# Interface mutations in a minibinder against odorant binding protein 5

The target is odorant binding protein 5 from Coccoidea.

Target sequence: MKYLAILVLTATLIVVSKAQDIKALQNRINTSGEKCRKEVGAQQDILALLNSKAIPTNEKQRCFLECVYKDLALVKDNKFNEEGATALAKQRFGTNKDQLTKADAVIKKCKNEVVIPKNSTERCTLGRLLRNCVVNHAGDLQVFTKNN

Starting minibinder sequence: PPPSPSPSREERILIMLLILTYIMIKLLKRLEEAQEEQAKAEGEEEEEEAQERIDRLEEMIDKVYNMLQRLQKMYMKHQ

Here is the predicted structure of the unmutated complex.
């Protein structure tokens, strides 16, 4: 009985830890979505951008997405953050090497594409550029956890 | 023949932990498979179907997670 209890509790801890990682990413995205919705003064419907391939069509949508991307560490110092994107991919895909390889390829493409043009007057340009890069280069980054 | 002794409270909690851990393992595997299907989806309909599966799996995972946490606390309370 003692050894059986140890085995069961150990297996439970391992499984709970894996589920907690998934739950933690979901919570990060949900918390950031609500925070960023309030910061840009949007209604609940803007949260649908987190679960779609839609390209932002206005400043409010661009700034909402940029705010969320900044909270997820995909944007840092007004630039694409390759290190943050890699960490998020690892949190999302865990040990799935095929998906991690695909994610890394997209990250490298976005590193070169997500660059604010000279003389841009558009507000929250990184929100558009990063969303566009992800949509254009397959859905690997788009399978980052869904907003509840 | 006499009936088998009923399991103790601690034994019942361990059995429930074992069952729920097995269910969680299967749910986590199904979630990984659904995420792979979503990544391969071609078209809006396939993507939406994969997302619906992911949504249901994440809801079930959350429920089983909460049950595991409650049972683990109950087991540790009696140690």
């Amino acid at each position: 009985m003692k050894y059986l209890a140890i085995l069961v509790l150990t297996a439970t801890l391992i499984v709970v830890s894996k589920a907690q990682d998934i739950k933690a990413l979901q919570n990060r995205i949900n918390t950031s979505g609500e925070k960023c919705r309030k910061e840009v003064g949007a209604q609940q419907d803007i949260l649908a951008l987190l679960n779609s391939k839609a390209i932002p069509t206005n400043e409010k949508q661009r700034c909402f997405l940029e705010c969320v991307y900044k909270d997820l560490a995909l944007v840092k110092d007004n630039k694409f953050n390759e290190e943050g994107a890699t960490a998020l991919a690892k949190q999302r895909f865990g040990t799935n090497k095929d998906q991690l390889t695909k994610a890394d390829a997209v990250i490298k493409k976005c590193k070169n594409e997500v660059v604010i043009p000279k003389n841009s007057t558009e507000r929250c340009t990184l929100g558009r550029l990063l969303r566009n890069c992800v949509v254009n280069h397959a859905g690997d980054l788009q399978v980052f956890t869904k907003n509840n | 023949p006499p009936p088998s002794p009923s399991p103790s409270r601690e034994e019942r909690i361990l059995i429930m932990l074992l069952i729920l851990t097995y269910i969680m393992i299967k749910l986590l595997k199904r979630l990984e498979e659904a995420q792979e299907e979503q990544a391969k989806a071609e078209g809006e309909e396939e993507e939406e179907e994969a997302q619906e599966r992911i949504d249901r799996l994440e809801e079930m995972i959350d429920k089983v997670y909460n049950m595991l946490q409650r049972l683990q606390k109950m087991y540790m309370k009696h140690q």

All structures and outcomes here are computed predictions, and none comes from an experiment.

## Contacts along the two binder helices

The first mutant changes the binder from E to D at position 32, E to D at position 47 and Y to I at position 75. Originally, E32 hydrogen-bonds to target N96, E47 forms a salt bridge with target K53, and Y75 rests against target L9. With these mutations, predicted binding comes out weaker than for the starting sequence, which remains the parent. The mutant cannot be placed reliably on the target, so lost reach from the shorter side chains is only a possible cause.

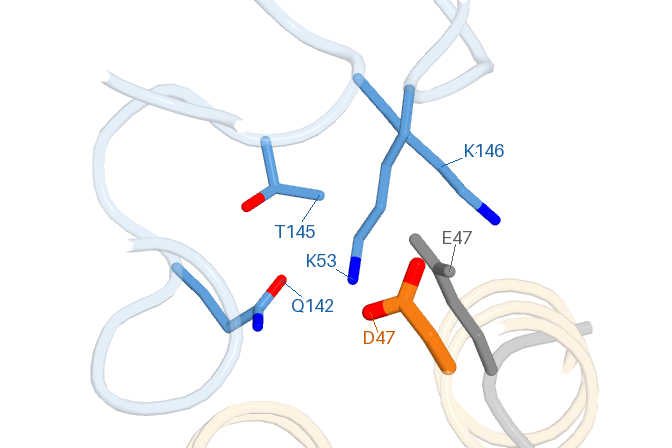
E to D at binder position 47, with the old side chain in gray, the new one in orange and target K53, Q142, T145 and K146 in blue. These views use one predicted model apiece and draw its polar contacts as dashes; the description keeps to bonds found in a majority of the models.

The next mutant combines L to M at position 18, A to K at position 39 and E to I at position 58. Binder L18 grazes target V8, A39 grazes target Q99 and D140, and E58 hydrogen-bonds to target Q26. The computed result is weaker binding. The new contacts are uncertain, although a beta-branched isoleucine may suit the second helix poorly.

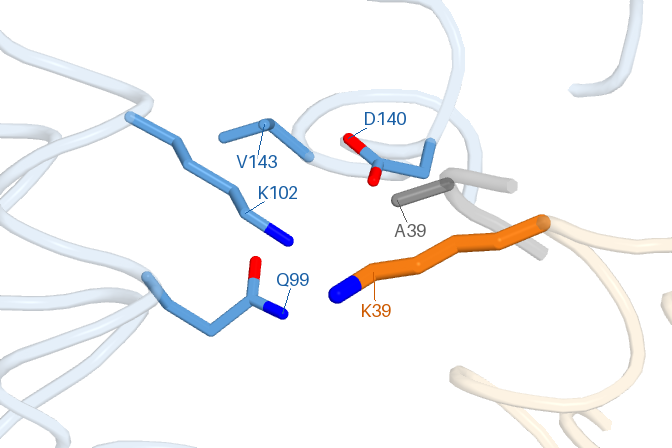
A to K at position 39, with target Q99, K102, D140 and V143.

M to Y at position 24 comes with Q to S at position 35 and E to T at position 58. In the parent sequence, M24 lies against target V15 and A19, Q35 brushes target Q99, and E58 meets target Q26. Here the mutations sharply lower predicted binding. No dependable bound arrangement emerges, but tyrosine may be too bulky where flexible methionine fits.

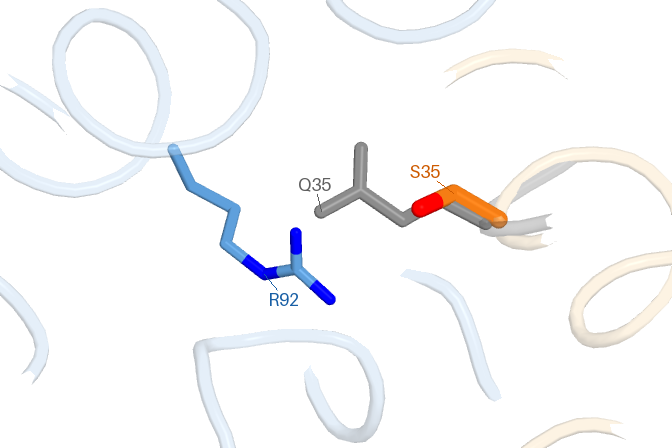
Q to S at position 35, laid onto the parent's pose, with target R92.

Another mutant carries Q to E at position 35, Y to W at position 65 and Y to N at position 75. Binder Q35 skims target Q99, Y65 covers target V16, Q20 and K23, and Y75 touches target L9. Its affinity is predicted to sink far below the parent's. Its placement is unresolved; a larger ring at 65 and a polar group facing a leucine are both plausible liabilities.

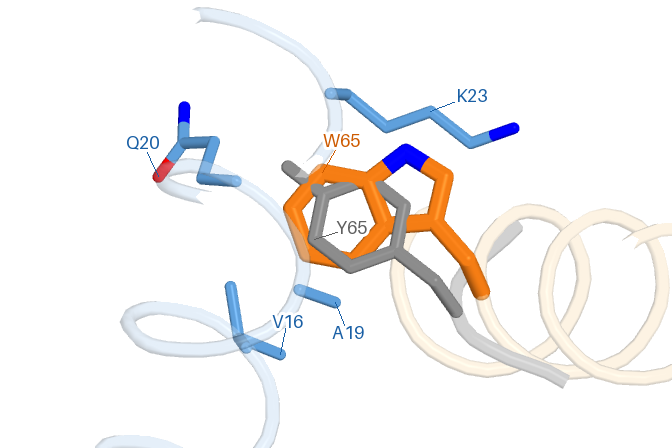
Y to W at position 65, with target V16, A19, Q20 and K23.

L to Y at position 14 joins E to R at position 47 and Q to D at position 69. Binder L14 sits against target A5 and V8, E47 pairs with target K53, and Q69 just reaches target V16. With this set, modelled binding comes out much weaker than for the parent sequence. Without a reliable complex, crowding at 14 and repulsion between the new arginine and target K53 remain conjectures.

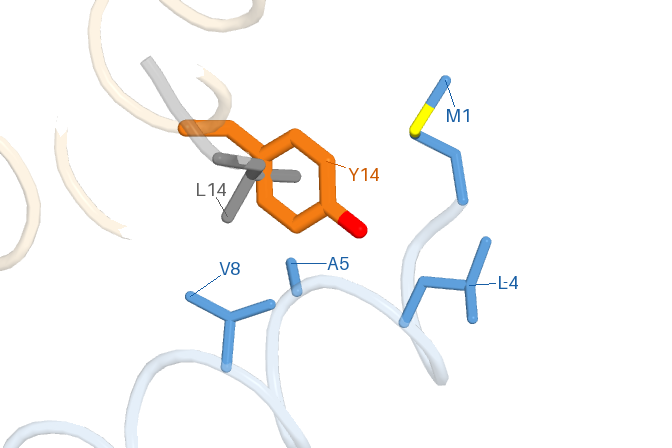
L to Y at position 14, with target M1, L4, A5 and V8.

L to V at position 31, E to R at position 36 and E to P at position 58 affect both helices. Binder L31 contacts target I22, E36 hydrogen-bonds to target N96 and touches target Q99, and E58 bonds to target Q26. The calculation gives far weaker binding. The new contacts are unknown, but proline is a natural suspect because it interrupts a helix's backbone hydrogen bonds.

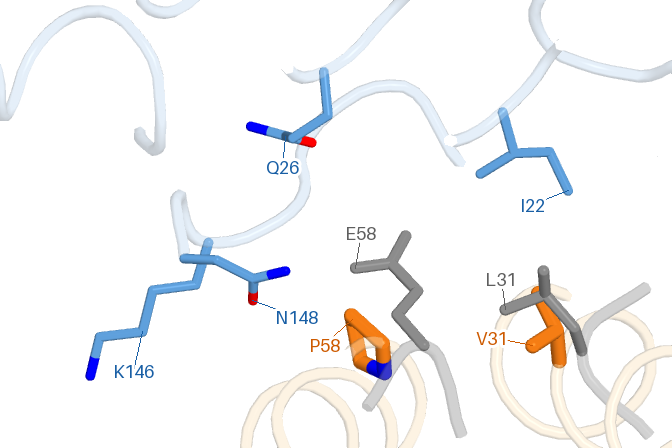
E to P at position 58 and L to V at position 31, with target I22, Q26, K146 and N148.

M to F at position 24 and E to H at position 58 replace the methionine beside target V15 and A19 and the glutamate beside target Q26. Here the pair greatly lowers predicted binding. Again no trustworthy placement is found. Both mutants with a ring at 24 fare badly, suggesting limited room, though both also alter position 58.

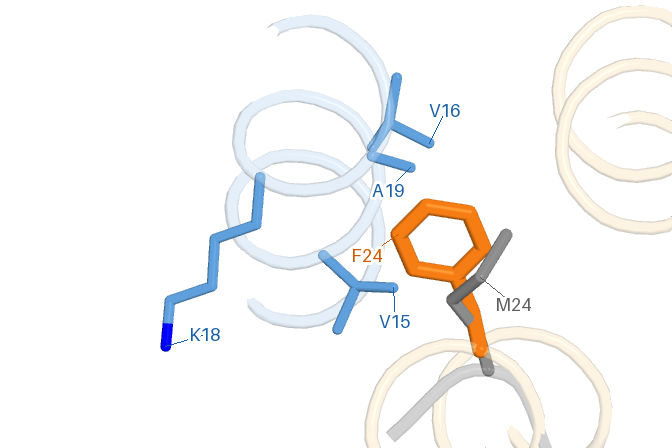
M to F at position 24, laid onto the parent's pose, with target V15, V16, K18 and A19.

## Around target K23 and the K53 loop

Still on the starting sequence, L to Y at position 31 accompanies Y to E at position 65. Binder L31 touches target I22, while Y65 lies across target V16, Q20 and K23. This mutant's affinity is expected to rise above the parent's, and it becomes the new parent sequence. Binder Y31 keeps the contact with target I22. Binder E65 touches target A19, hydrogen-bonds to target Q20 and forms a salt bridge with target K23. Matching these polar partners plausibly helps, although neither mutation is tested alone and other contacts appear too, including binder I61 with target A19.

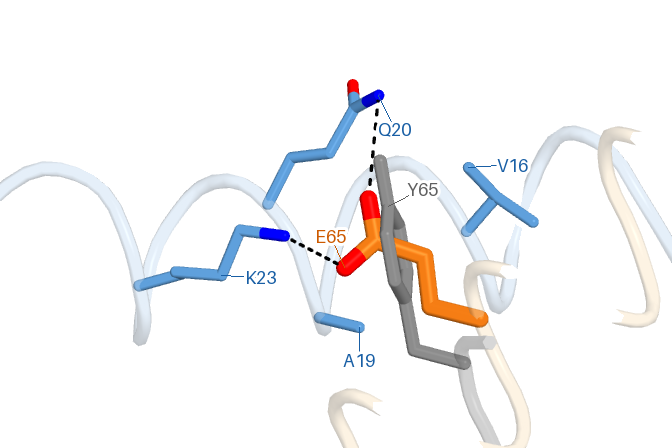
Y to E at position 65, with target V16, A19, Q20 and K23.

Next come Q to F at position 38 and D to N at position 55. In this parent, Q38 hydrogen-bonds to target Q142 and N147, and D55 has no stable partner. With both mutations, predicted binding comes out much stronger, and both are carried forward. Binder F38 settles against target N51, S52 and K53. The backbones of binder F38 and A41 hydrogen-bond to target K53, and binder Q51 meets target N51. Since N55 also lacks a stable partner, the likelier explanation is that the ring seats this part of the binder against the target loop.

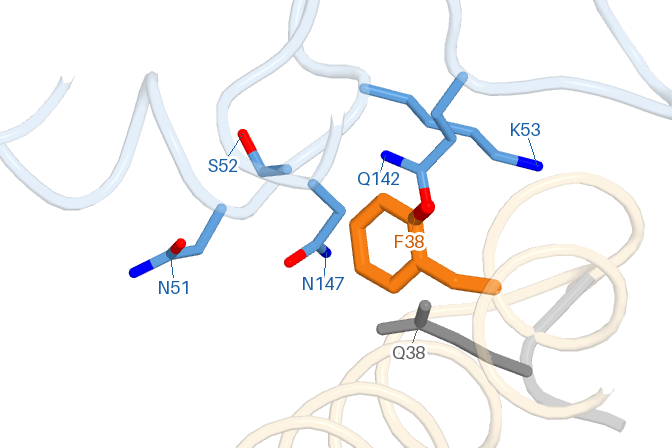
Q to F at position 38, with target N51, S52, K53, Q142 and N147.

## Along the target's N-terminal helical stretch

L to F at position 14 is paired with E to D at position 47. Binder L14 contacts target A5 and V8, and E47 now leans against target K53. The computed outcome is weaker binding, so the parent stays. Binder F14 additionally reaches target L4 and D47 forms a salt bridge with target K53, while binder T21 loses target V15. The added contacts do not explain the decline; the ring may shift how the first helix sits.

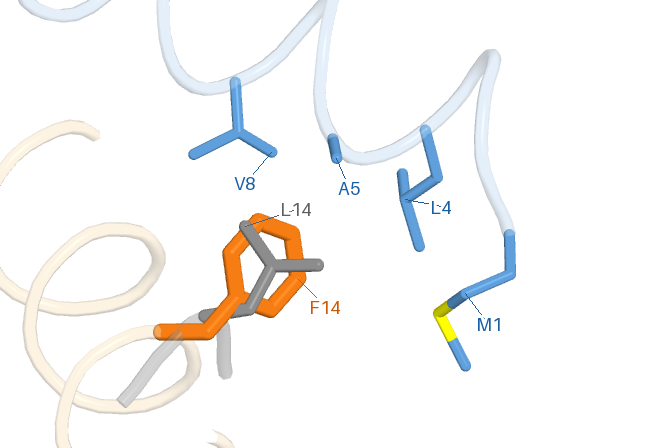
L to F at position 14, with target M1, L4, A5 and V8.

The following mutant has Y to E at position 31 and E to D at positions 36 and 58. Binder Y31 rests on target I22, E36 grazes target Q99, and E58 lies against target Q26. Here the changes lower predicted binding. Binder E31 only brushes target I22 and Q26, D36 makes no lasting contact, and D58 hydrogen-bonds to target Q26. Binder L28 also loses target V15. Reduced hydrophobic packing may outweigh the new hydrogen bond.

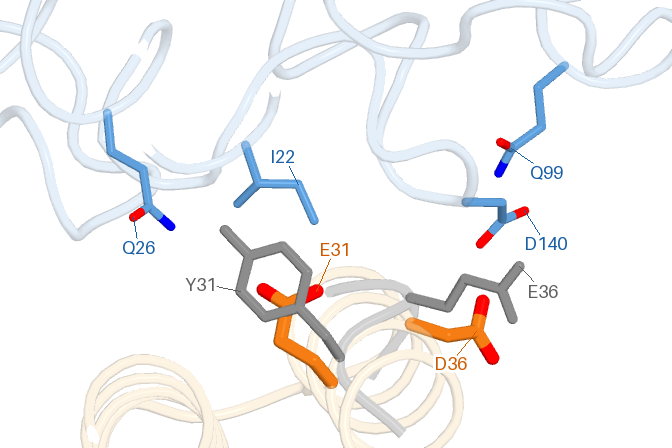
Y to E at position 31 and E to D at position 36, with target I22, Q26, Q99 and D140.

On the second helix, E to L at position 58 joins L to I at position 68 and Q to R at position 72. Binder E58 touches target Q26, L68 touches target T12 and V16, and Q72 touches target L13. The mutant's modelled affinity rises above the parent's, making it the parent sequence.

Binder L58 and I68 keep their predecessors' partners. Binder R72 retains target L13 and adds hydrogen bonds to target T12 and the backbone of target L9. Among other shifts, binder E32 gains a salt bridge with target R92, binder L17 meets target T12, and binder T21 loses its hydrogen bond to that threonine. Arginine's reach and leucine's preference for helices may both contribute, but their effects cannot be separated.

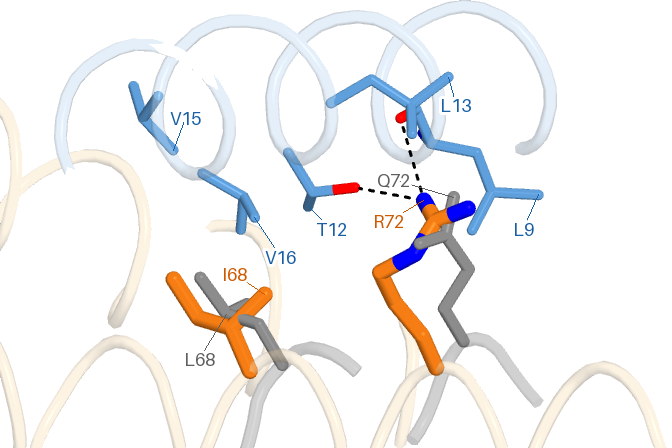
L to I at position 68 and Q to R at position 72, with target L9, T12, L13, V15 and V16.

## The target loops and the interface edges

Y to E at position 31 is now combined with F to M at position 38. Binder Y31 contacts target I22, and F38 spans target N51, S52 and K53. With these mutations, computed binding comes out weaker than for the parent sequence. Binder E31 forms a salt bridge with target R92 as binder E32 loses its own, and M38 holds only target S52. The mutant apparently gives up the packing of both rings for a salt bridge that merely moves.

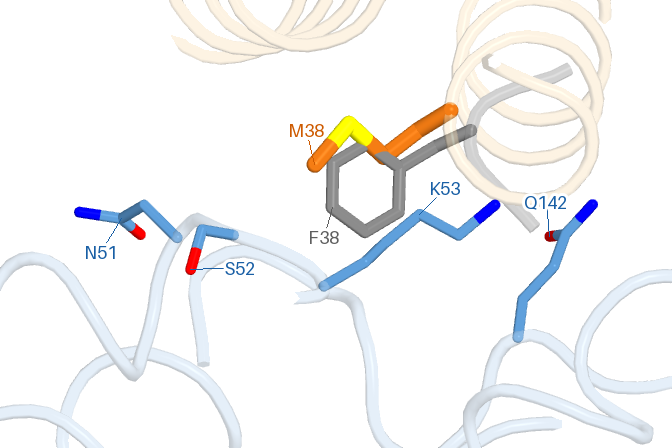
F to M at position 38, with target N51, S52, K53 and Q142.

E to S at position 36 comes with Q to L at position 69. Binder E36 has no persistent contact, and Q69 lightly touches target V16 and Q20. The prediction is essentially unaltered binding, and the parent is kept. Binder S36 hydrogen-bonds to the backbone of target D140, K40 pairs with that aspartate, and L69 rests against target V16. Binder M24 loses target A19, however, so gains and losses may cancel.

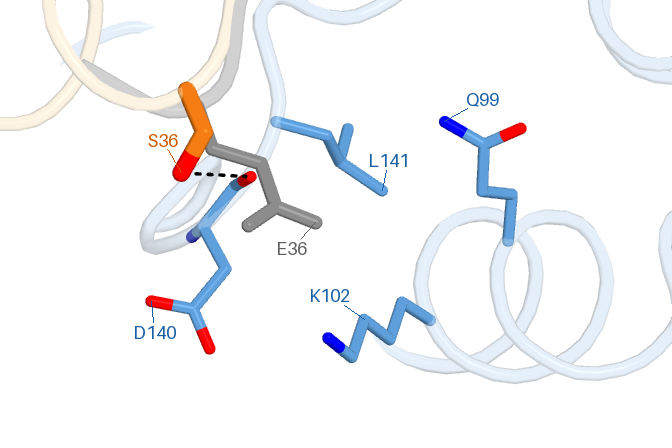
E to S at position 36, with target Q99, K102, D140 and L141.

A related mutant has P to K at position 3, E to S at position 36 and Y to W at position 75. Binder P3 and E36 lack stable partners, while Y75 lies against target L9. Here the mutations keep predicted binding about steady and are not retained. Binder K3 stays unengaged, S36 again bonds to the backbone of target D140, and W75 reaches target A5 as well as L9. These peripheral additions seem to contribute little.

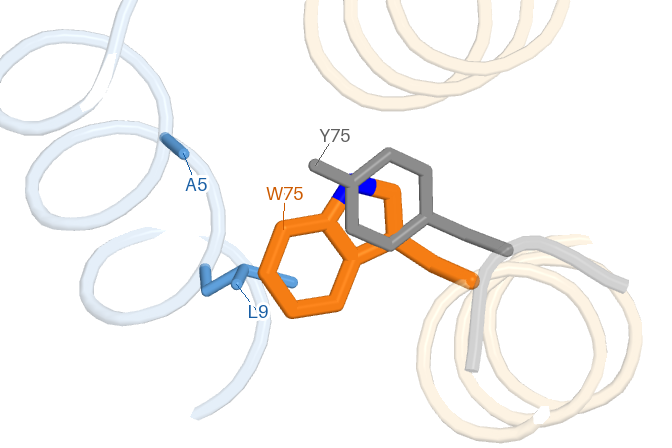
Y to W at position 75, with target A5 and L9.

E to A at position 47 is tested with E to L at position 65. Binder E47 touches target K53; E65 contacts target V16 and A19 and has polar bonds to target Q20 and K23. The mutant's affinity is expected to stay roughly level with that of the parent, which is kept. Binder A47 leaves the interface, and L65 lies against target V16, A19 and Q20 without the polar bonds. Neither charge appears essential, perhaps because hydrophobic packing compensates at 65.

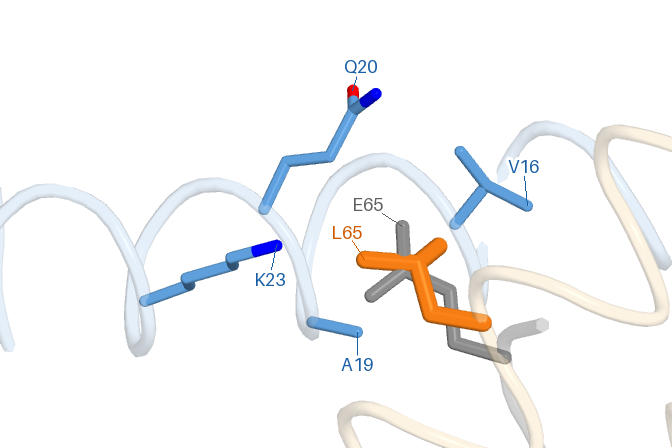
E to L at position 65, with target V16, A19, Q20 and K23.

E to D at position 36 and E to L at position 52 alter binder glutamates that have no consistent target partner. With this pair, predicted binding comes out about equal, and the parent sequence stands. Neither new residue engages the target, which probably explains the indifference.

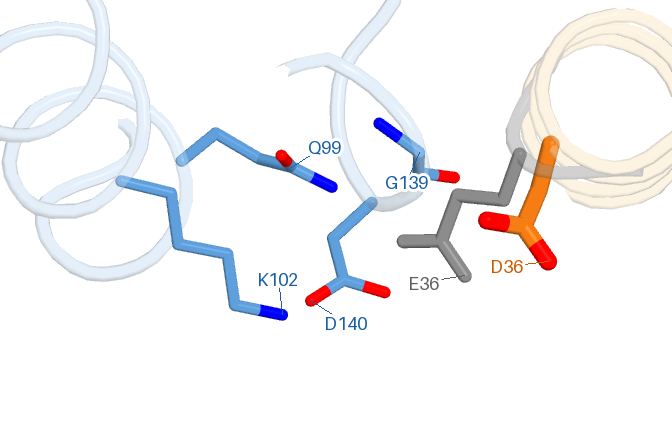
E to D at position 36, with target Q99, K102, G139 and D140.

L to G at position 17 accompanies F to Q at position 38 and Q to E at position 51. Binder L17 touches target T12, F38 covers target N51 through K53, and Q51 meets target N51. Computed binding is far weaker, and the mutant is set aside. Binder G17 and Q38 make only glancing contacts, although E51 adds a hydrogen bond to target N51. Binder I25 loses target V15, and E32 loses target R92. Removing the ring probably undoes the loop contact, and glycine may also loosen the first helix.

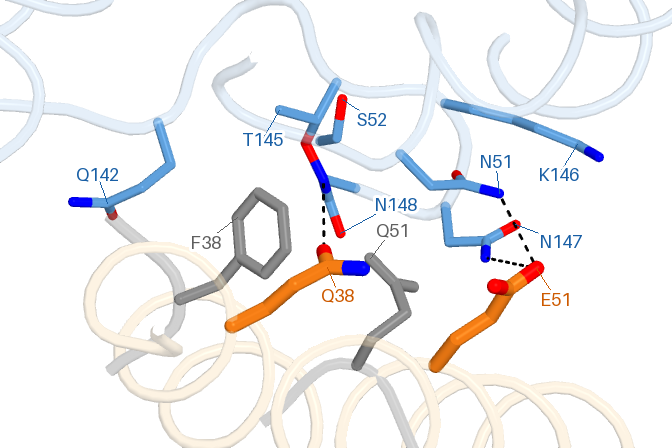
F to Q at position 38 and Q to E at position 51, with target residues including N51, S52, Q142 and N147.

## The resulting interface

The best design is predicted to bind far more strongly than the start. It carries L to Y at position 31, Q to F at 38, D to N at 55, E to L at 58, Y to E at 65, L to I at 68 and Q to R at 72.

Final sequence: PPPSPSPSREERILIMLLILTYIMIKLLKRYEEAQEEFAKAEGEEEEEEAQERINRLLEMIDKVENMIQRLRKMYMKHQ

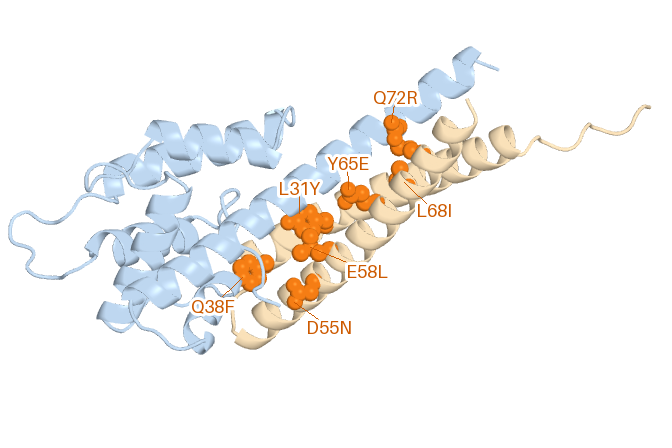
The whole final complex, with the target in pale blue, the binder in pale orange and side chains that differ from the start as orange spheres.

The predictions favor a largely hydrophobic binder face along the target's helical stretch from A5 to Q26. On the first helix, this means aliphatic side chains at 14, 17, 24 and 25, with T21 among them and tyrosine at 31 against target I22. On the second, it means a helix-friendly residue such as leucine at 58, an aliphatic one at 68, arginine at 72 for hydrogen bonding, and an aromatic ring at 75 against target L9. Position 65 accepts glutamate or leucine. Beyond that stretch, the clearest preference is phenylalanine at 38 against target N51, S52 and K53. Position 36 tolerates serine or aspartate, 47 tolerates alanine, and extra contacts with target D140 bring no evident gain.

The predictions disfavor mutants with rings at 14 or 24, glycine at 17, glutamate at 31, methionine or glutamine at 38, or proline or beta-branched residues at 58. Each of these comes alongside other mutations, so the individual preferences remain inferences.